# Substitutions in a minibinder against a PRD domain-containing protein

The target is a PRD domain-containing protein from Carnobacteriaceae.

Target sequence: MIQEKLAVLKNSQVIDDEAYNYSQDAIEYLKKRKLIEQDDEADVFITHLAMATARQQTDEVIASVDESIKNEIQQSEHYEKAVDVWNELKQLAPTKFGSGEEGYFLLHLVTMMQTNG

Starting binder: NMLEIMEKAAKIIKRLDKEVLEPAIKSKAQRNFVYSFLFNAIIETKAVKEAEKIKSVQEILDFLLKYGDYLLRMKKYALPYRTAVLILKKALQ

Predicted complex (target, then binder):
């Protein structure tokens, strides 16, 4: 599923080679960290990562995750690990993400870990 | 068959981004979130013909609300669904 999605997104020019390769590196990182066993367990996070990486621009309208959802994520038992994982993944990224993007990536990582957990 | 659905979803999302999301949602982070979530939602529901007809923020919201019970059966969509709906509702205010 996720591998077919990434191929289609690349072939449809929704994502470029850089975003595609980063997404594949992120999948292998999550496997190496034992956070997933199979690619599809990271489906929602990787889809968002690929599509956001392909669309990074310098414009700055900062609106982030809704406050109630942010609080819910921060109360998760997975929150500290999700932050550690994101901090490592963003250092591998081909582009810099704005602070507004980080909240949504943390949402997906917490959700992935809760689903897999 | 599934590959065809994914190809159509990608085409729909490219159109909706330019015609609907970019004019209505000024935050890039929020646009990216809705953009990626809607791509997954179209694929998961297989509702390609309905998604092809979407022309507004209200119609994106209506699509997600119609399929909400279905999408929410899957834990992986719970927080992403609620978040996408909140973004779209804010854009309509």
């Amino acid at each position: 599923m996720i591998q077919e999605k990434l191929a289609v997104l690349k072939n449809s020019q929704v994502i470029d080679d850089e975003a595609y390769n980063y997404s594949q590196d992120a999948i292998e990182y999550l496997k190496k960290r034992k956070l997933i066993e199979q690619d599809d367990e990271a489906d929602v996070f990787i889809t968002h990562l690929a599509m956001a990486t392909a669309r990074q621009q310098t414009d700055e309208v900062i609106a982030s995750v809704d406050e109630s959802i942010k609080n819910e994520i921060q109360q998760s038992e997975h929150y500290e690990k999700a932050v550690d994982v994101w901090n490592e993944l963003k250092q591998l990224a081909p582009t810099k993400f704005g602070s507004g993007e980080e909240g949504y990536f943390l949402l997906h990582l917490v959700t992935m870990m809760q689903t897999n957990g | 068959n599934m590959l065809e659905i994914m190809e159509k979803a990608a085409k729909i999302i490219k159109r909706l981004d330019k015609e609907v999301l970019e004019p209505a949602i000024k935050s890039k982070a929020q646009r990216n979130f809705v953009y990626s979530f809607l791509f997954n939602a179209i694929i998961e529901t297989k509702a390609v013909k309905e998604a092809e007809k979407i022309k507004s923020v209200q119609e994106i919201l209506d699509f997600l609300l119609k399929y909400g019970d279905y999408l929410l059966r899957m834990k992986k969509y719970a927080l992403p669904y609620r978040t996408a709906v909140l973004i779209l509702k804010k854009a309509l205010q």

All structures and binding outcomes here come from computational prediction, and none has been measured.

## Trial 1: P80->F

P80->F in the binder is expected to leave affinity about the same. The helix 5 proline rests against target L107 and H108. Phenylalanine keeps those partners and reaches target V44 and T111, while binder K76 loses touch with V44. A ring apparently fits here without adding much, so the starting binder remains the best design so far.

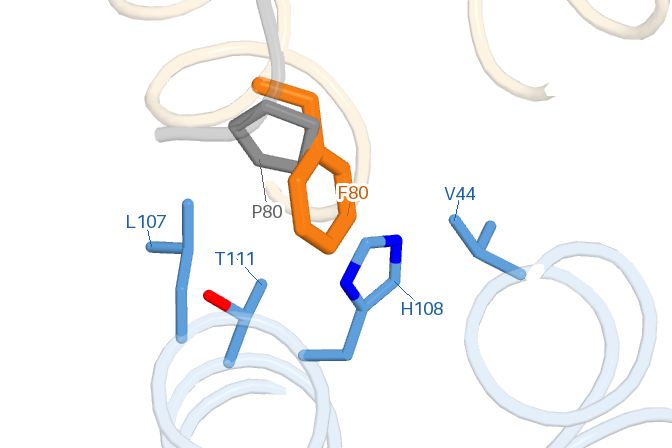
P80->F beside target V44, L107, H108 and T111, with the old side chain gray, the new one orange and target residues blue. Only one of the repeated predictions is pictured each time, with dashes for its possible hydrogen bonds; the text follows the consensus of the predictions, so the two can differ.

## Trial 2: S36->L

Carrying S36->L, the binder is predicted to bind worse than the best design so far. The helix 2 serine sits against target H48 and M51. Leucine adds target T47, but binder N32 loses target A52 and binder N40 loses T47. The extra bulk probably keeps the helix from seating closely, and serine stays.

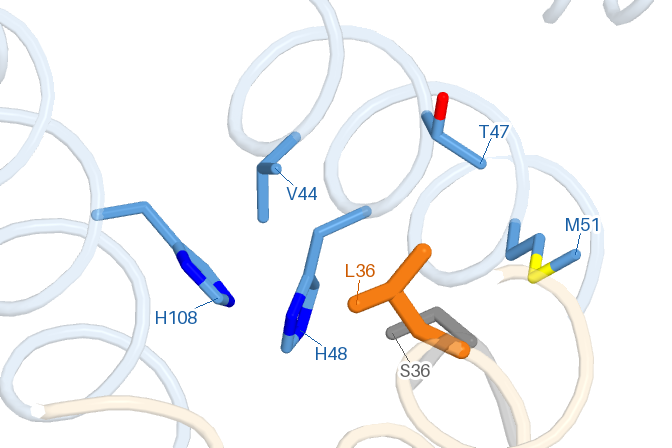
S36->L with target V44, T47, H48, M51 and H108.

## Trial 3: L86->I

Modelled engagement of the target by the L86->I variant is essentially unchanged. Either isomer on helix 5 touches target D66 and I69, so the branching seems unimportant. A salt bridge appears between binder K90 and target D66 without a clear benefit, and the substitution is not kept.

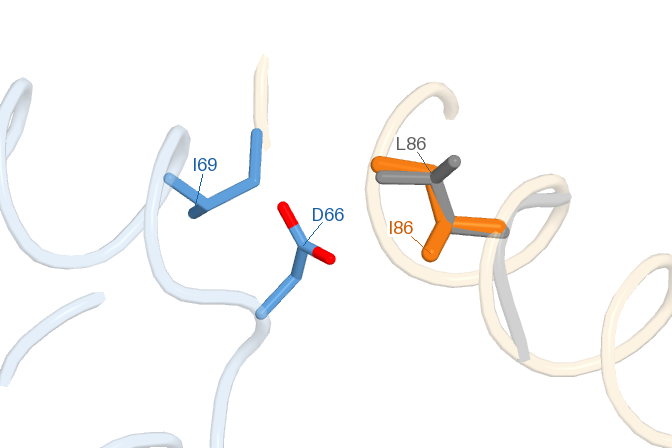
L86->I with target D66 and I69.

## Trial 4: K14->L

Predicted binding by the K14->L variant resembles that of the best design so far. Leucine on helix 1 preserves the contact with target V14 but cannot make lysine's hydrogen bond to the target S12 backbone. Target M51 also trades binder S36 for binder I13. The hydrogen bond looks dispensable, though with nothing gained, lysine stays.

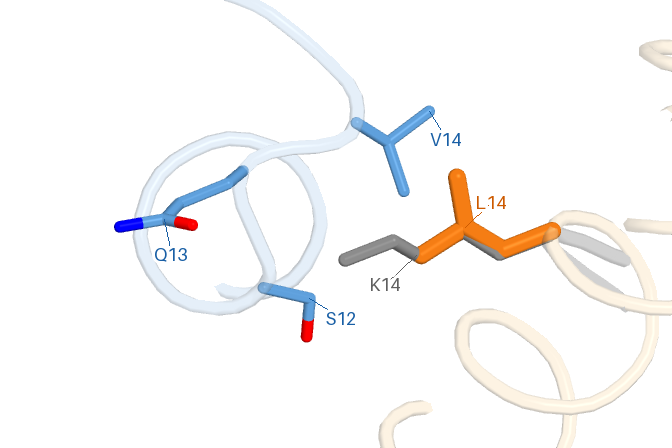
K14->L with target S12, Q13 and V14.

## Trial 5: L79->I

Consider L79->I, which tends to leave predicted binding alone. This helix 5 position keeps its hydrophobic contact with target L107, and isoleucine also touches target E72. Nonpolar contact with a glutamate probably offers little, and the substitution is set aside.

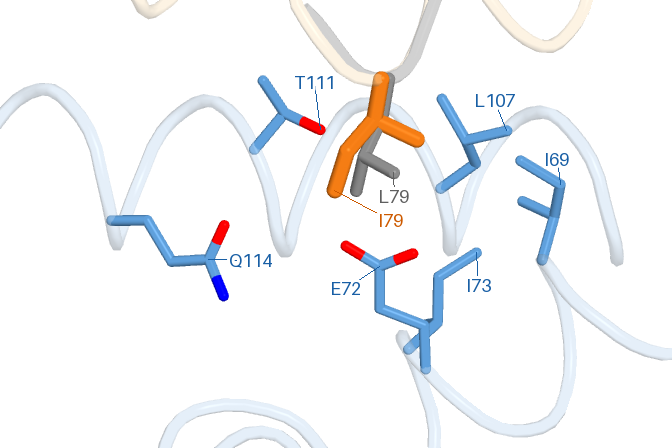
L79->I with target I69, E72, I73, L107, T111 and Q114.

## Trial 6: L79->V

L79->V in the binder is expected to leave affinity roughly intact. The shorter valine still reaches target L107, and binder N32 settles against target E101. With leucine, isoleucine and valine faring alike, the site seems to accept aliphatic side chains of varying shape. Leucine stays.

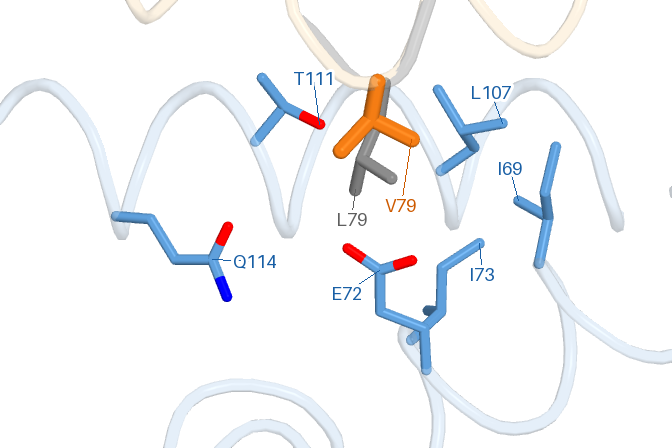
L79->V with target I69, E72, I73, L107, T111 and Q114.

## Trial 7: A10->F

Carrying A10->F, the binder is predicted to bind far worse. The helix 1 alanine only grazes target V8, S12 and V14. Phenylalanine presses on S12 and V14, while binder E7 loses V8 and binder K14 loses both V14 and its hydrogen bond to S12. The ring probably wedges the helix away from the target, and it is dropped.

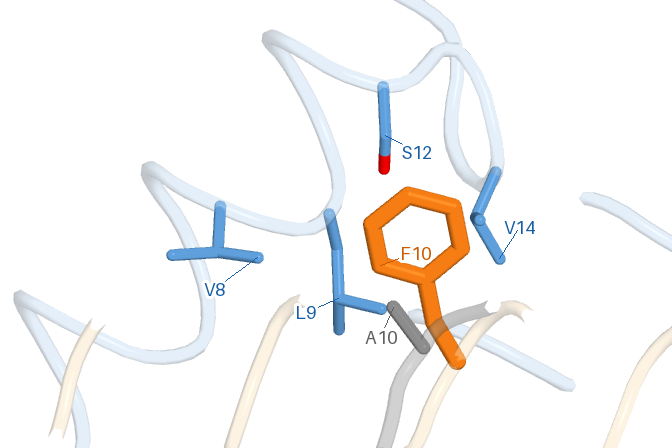
A10->F with target V8, L9, S12 and V14.

## Trial 8: S36->K

Modelled engagement by the S36->K variant falls sharply. Lysine extends beyond serine's partners, target H48 and M51, to touch T47 and hydrogen-bond with H108. As with leucine, binder N32 and N40 lose their contacts with target A52 and T47, and now binder Q30 also loses its hydrogen bond to target Y104. Crowding would explain both variants, with partial burial of a charge perhaps adding to the cost here. Serine stays.

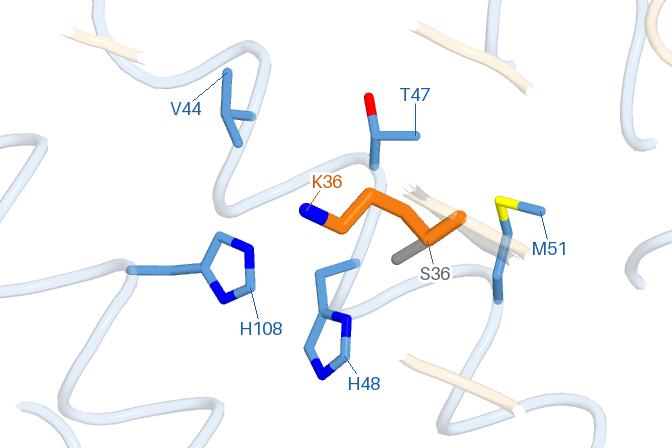
S36->K with target V44, T47, H48, M51 and H108.

## Trial 9: Q30->L

Predicted binding by the Q30->L variant is close to that of the best design so far. On helix 2, leucine gives up glutamine's hydrogen bond to target Y104 but still lies against the ring and adds target A63 and S64. Binder S36 loses target M51. The new packing may offset the losses, and the substitution is not kept.

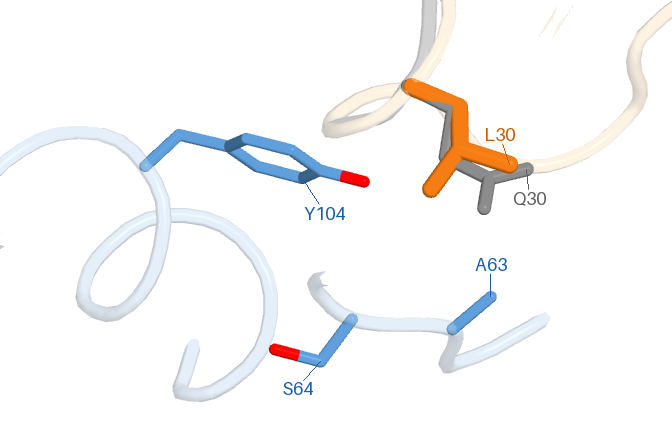
Q30->L with target A63, S64 and Y104.

## Trial 10: I43->F

Consider I43->F, which makes little difference to predicted binding. Phenylalanine on helix 2 keeps isoleucine's contact with target K5 and adds target M1, while binder L3 and I13 pick up target E4 and M51. However, binder F39 and N40 lose target T47, and binder E44 approaches the like-charged target D43. These effects plausibly cancel, and isoleucine stays.

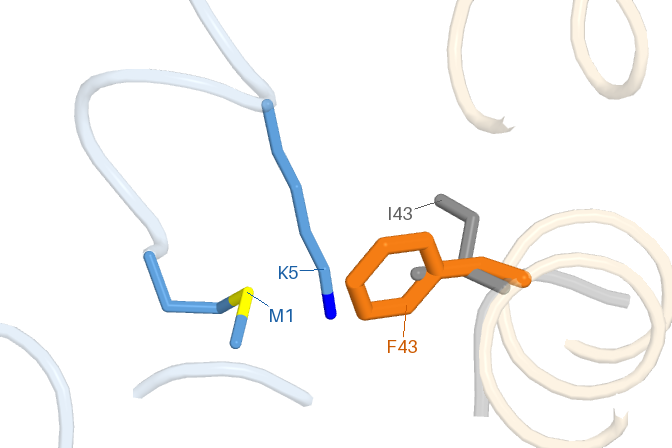
I43->F with target M1 and K5.

## Trial 11: K26->I

K26->I in the binder is expected to lower affinity. This loop lysine just brushes target V61, and isoleucine makes no lasting contact with the target. Binder Q30 loses its hydrogen bond to target Y104, but Q30->L lost that too without a net cost, so the contacts explain little. Lysine stays.

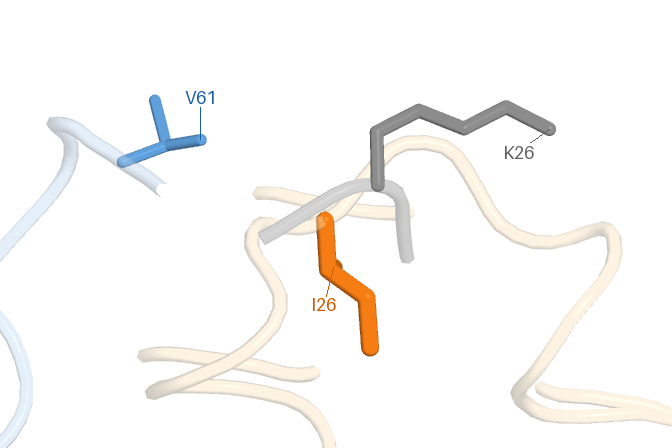
K26->I with target V61.

## Trial 12: N32->K

Carrying N32->K, the binder is predicted to bind about as well as before. The helix 2 asparagine touches target A52 and hydrogen-bonds to target R55 and E101. Lysine keeps A52, bonds instead to the target M51 backbone, and lies against M51 and Q56.

Binder I13 gains target M51, and binder R31 is no longer near the like-charged R55, while binder A29 and Y35 lose target G100 and V14, respectively. One polar arrangement seems to stand in for another, and the substitution is not kept.

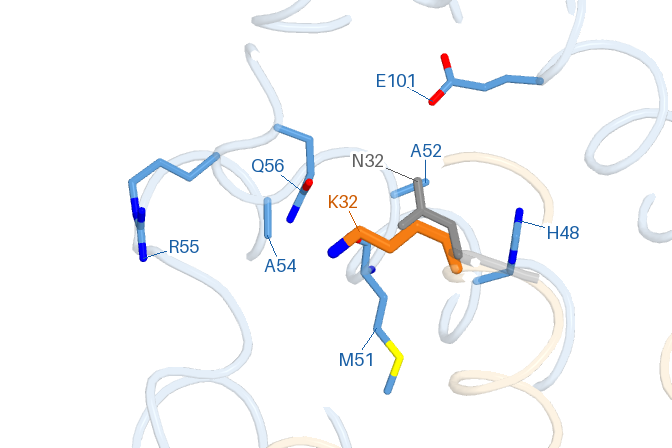
N32->K with target H48, M51, A52, A54, R55, Q56 and E101.

## Trial 13: I13->R

Modelled engagement by the I13->R variant weakens. The helix 1 isoleucine makes only glancing contact with target M51. Arginine meets it more fully but brings a positive charge close to target R55. Binder S36 gains a hydrogen bond to the target H48 backbone, yet binder K14 and Y35 lose target V14, and K14 loses its bond to target S12. Charge repulsion is a likely contributor, and isoleucine stays.

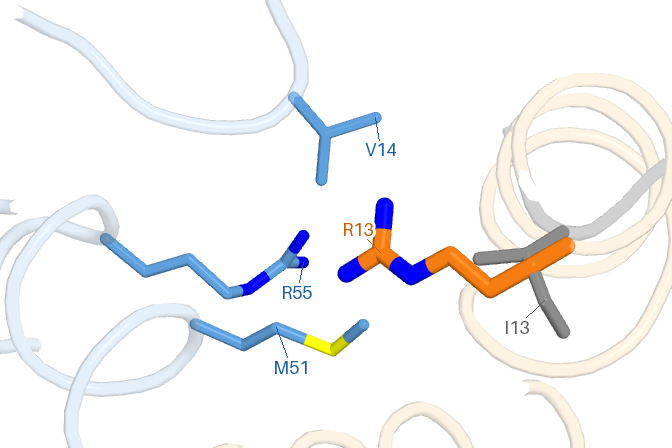
I13->R with target V14, M51 and R55.

## Trial 14: Y35->L

Predicted binding by the Y35->L variant surpasses that of the best design so far. The helix 2 tyrosine spans target V14, M51 and R55. Leucine touches only M51, which binder I13 now contacts as well. That I13 contact also appeared in neutral trials, so it is unlikely to be the whole explanation. A compact aliphatic side chain may simply fit beside the methionine better than the ring does. Y35->L is carried forward.

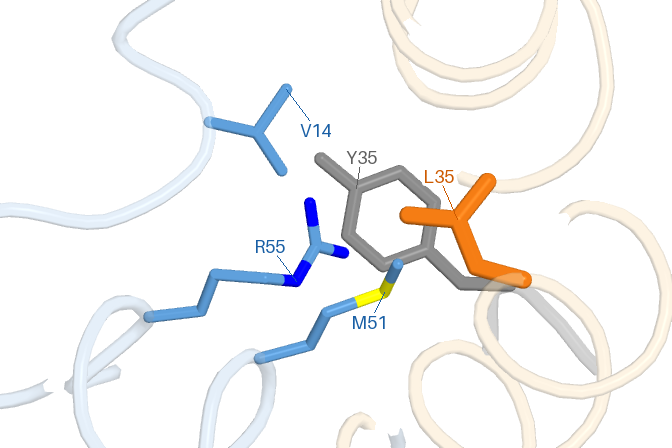
Y35->L with target V14, M51 and R55.

## Trial 15: E7->Q

Consider E7->Q, which leaves predicted binding about level with the Y35->L design. Glutamate and glutamine on helix 1 both lie against target V8. That contact presumably uses the carbon stem they share, with charge mattering little. Glutamate stays.

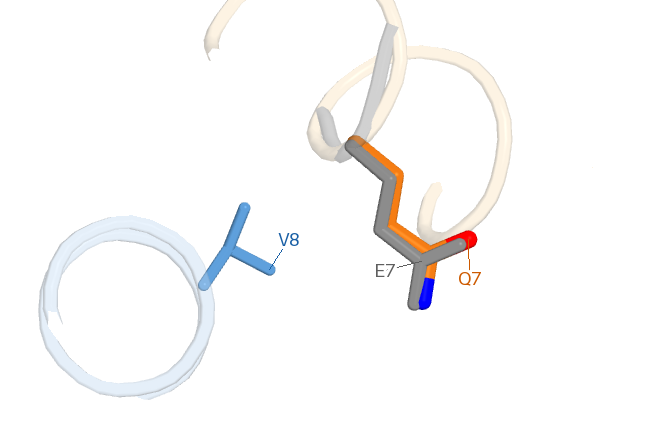
E7->Q with target V8.

## Trial 16: K76->Y

K76->Y in the binder is expected to have little effect on affinity. The helix 5 lysine forms a salt bridge with target D43 and touches target V44. Tyrosine instead contacts target E41, M112, T115 and N116, hydrogen-bonding to N116, and binder K75 gains T115.

Meanwhile, binder E44 nears the like-charged D43, binder M2 loses target M1, and binder K28 loses its hydrogen bond to the target Q57 backbone. The exchange appears roughly even, and it is not kept.

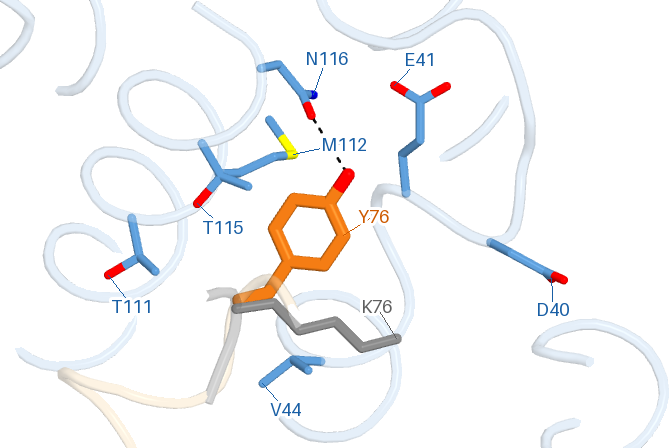
K76->Y with target D40, E41, V44, T111, M112, T115 and N116.

## Trial 17: K26->L

Carrying K26->L, the binder is predicted to bind worse. In the Y35->L design, the loop lysine rests on target V61, whereas leucine finds no stable partner. Binder K28 and Q30 lose their hydrogen bonds to target Q57 and Y104, and binder N32 loses target A52. Together with K26->I, this suggests that a branched hydrophobic residue here unsettles the start of helix 2. Lysine stays.

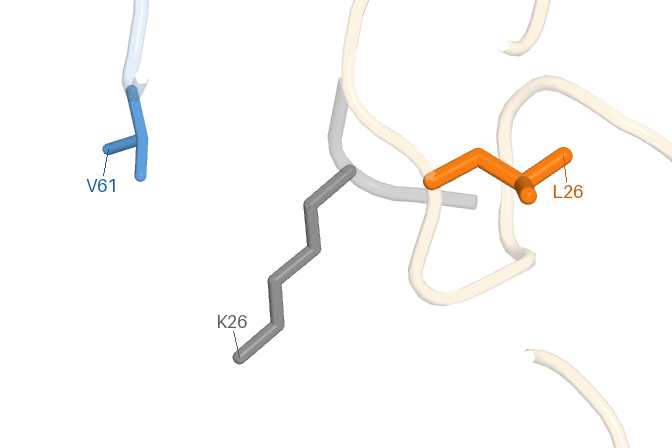
K26->L with target V61.

## Trial 18: I13->M

Modelled engagement by the I13->M variant holds roughly steady. Methionine keeps isoleucine's contact with target M51 and adds target V14. Its being tolerated supports the idea that arginine's charge mattered more than its length, although that trial still had tyrosine at binder position 35. Isoleucine stays.

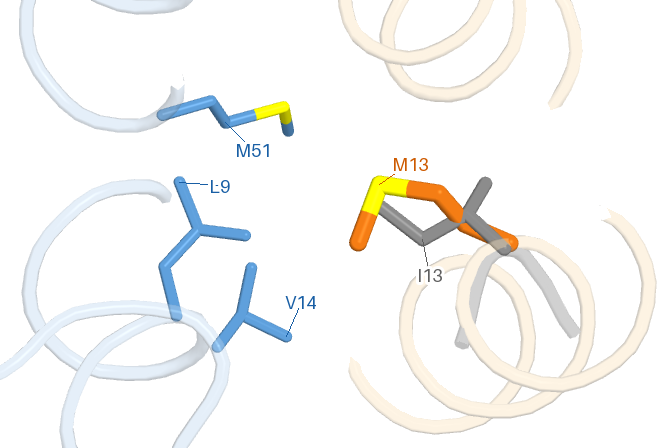
I13->M with target L9, V14 and M51.

## Trial 19: K28->Q

Predicted binding by the K28->Q variant far surpasses that of the best design so far. Near the start of helix 2, lysine lies against target Q57 and hydrogen-bonds to its backbone. Glutamine also lies against Q57 and hydrogen-bonds to it, now apparently through the target's side chain. A neutral amide may pair better there, or removing a positive charge near target R55 may help, but so small a contact change does not explain the size of the gain. K28->Q is kept.

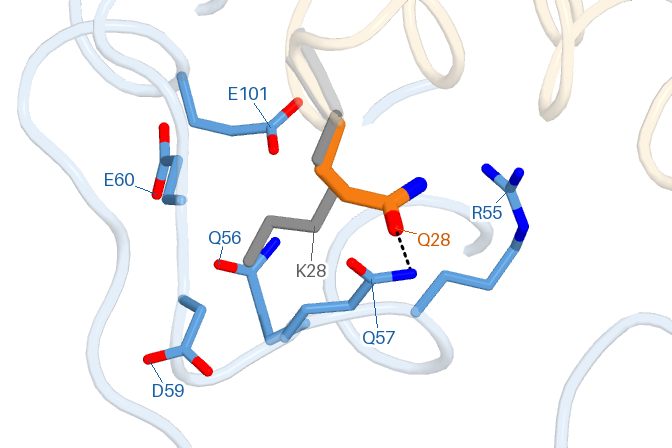
K28->Q with target R55, Q56, Q57, D59, E60 and E101.

## What this target wants from a binder

The best design overall carries K28->Q/Y35->L. It is predicted to bind far better than the starting binder, with a confidently modelled interface.

Final binder: NMLEIMEKAAKIIKRLDKEVLEPAIKSQAQRNFVLSFLFNAIIETKAVKEAEKIKSVQEILDFLLKYGDYLLRMKKYALPYRTAVLILKKALQ

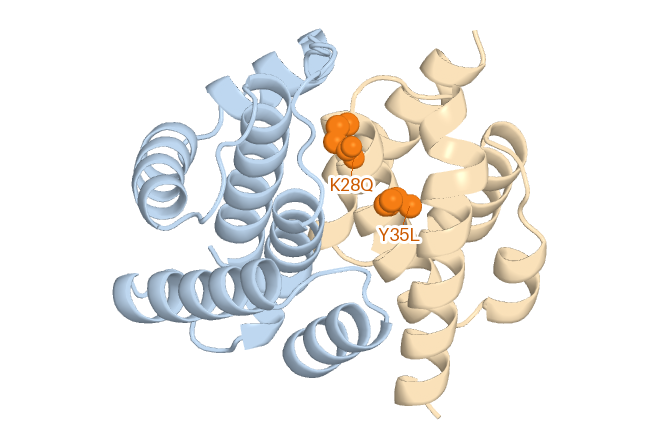
The final complex, with the target pale blue, the binder pale orange and side chains that differ from the start as orange spheres.

Binder helix 2 carries the center of the interface. F33 lies against target H48, Y104, L107 and H108, and F39 against target K5, L9, T47 and M51. From helix 5, binder L79, P80, T83 and I87 cover the target's L107 and Y104 patch. On helix 1, binder M6 covers the target's N-terminal end, and binder D17 pairs with target R55. Of these binder positions, only 79 and 80 were varied, so the importance of the rest is inferred from structure.

The predictions favor glutamine at binder position 28 facing target Q57, leucine at 35 beside target M51, and lysine at 26. They also favor small residues where the helices approach the target closely, namely alanine at 10 and serine at 36. Position 13 suits an uncharged hydrophobic side chain, and 79 and 86 accept the aliphatic alternatives tried. Positions 7, 14, 30, 32, 43, 76 and 80 each tolerate the substitution tried, without a clear gain.

The predictions argue against bulk at binder positions 10 and 36, a positive charge at 13 near target R55, and branched hydrophobic residues at 26. Extra contacts alone are a poor guide, since a larger side chain often gains them while its neighbors lose theirs.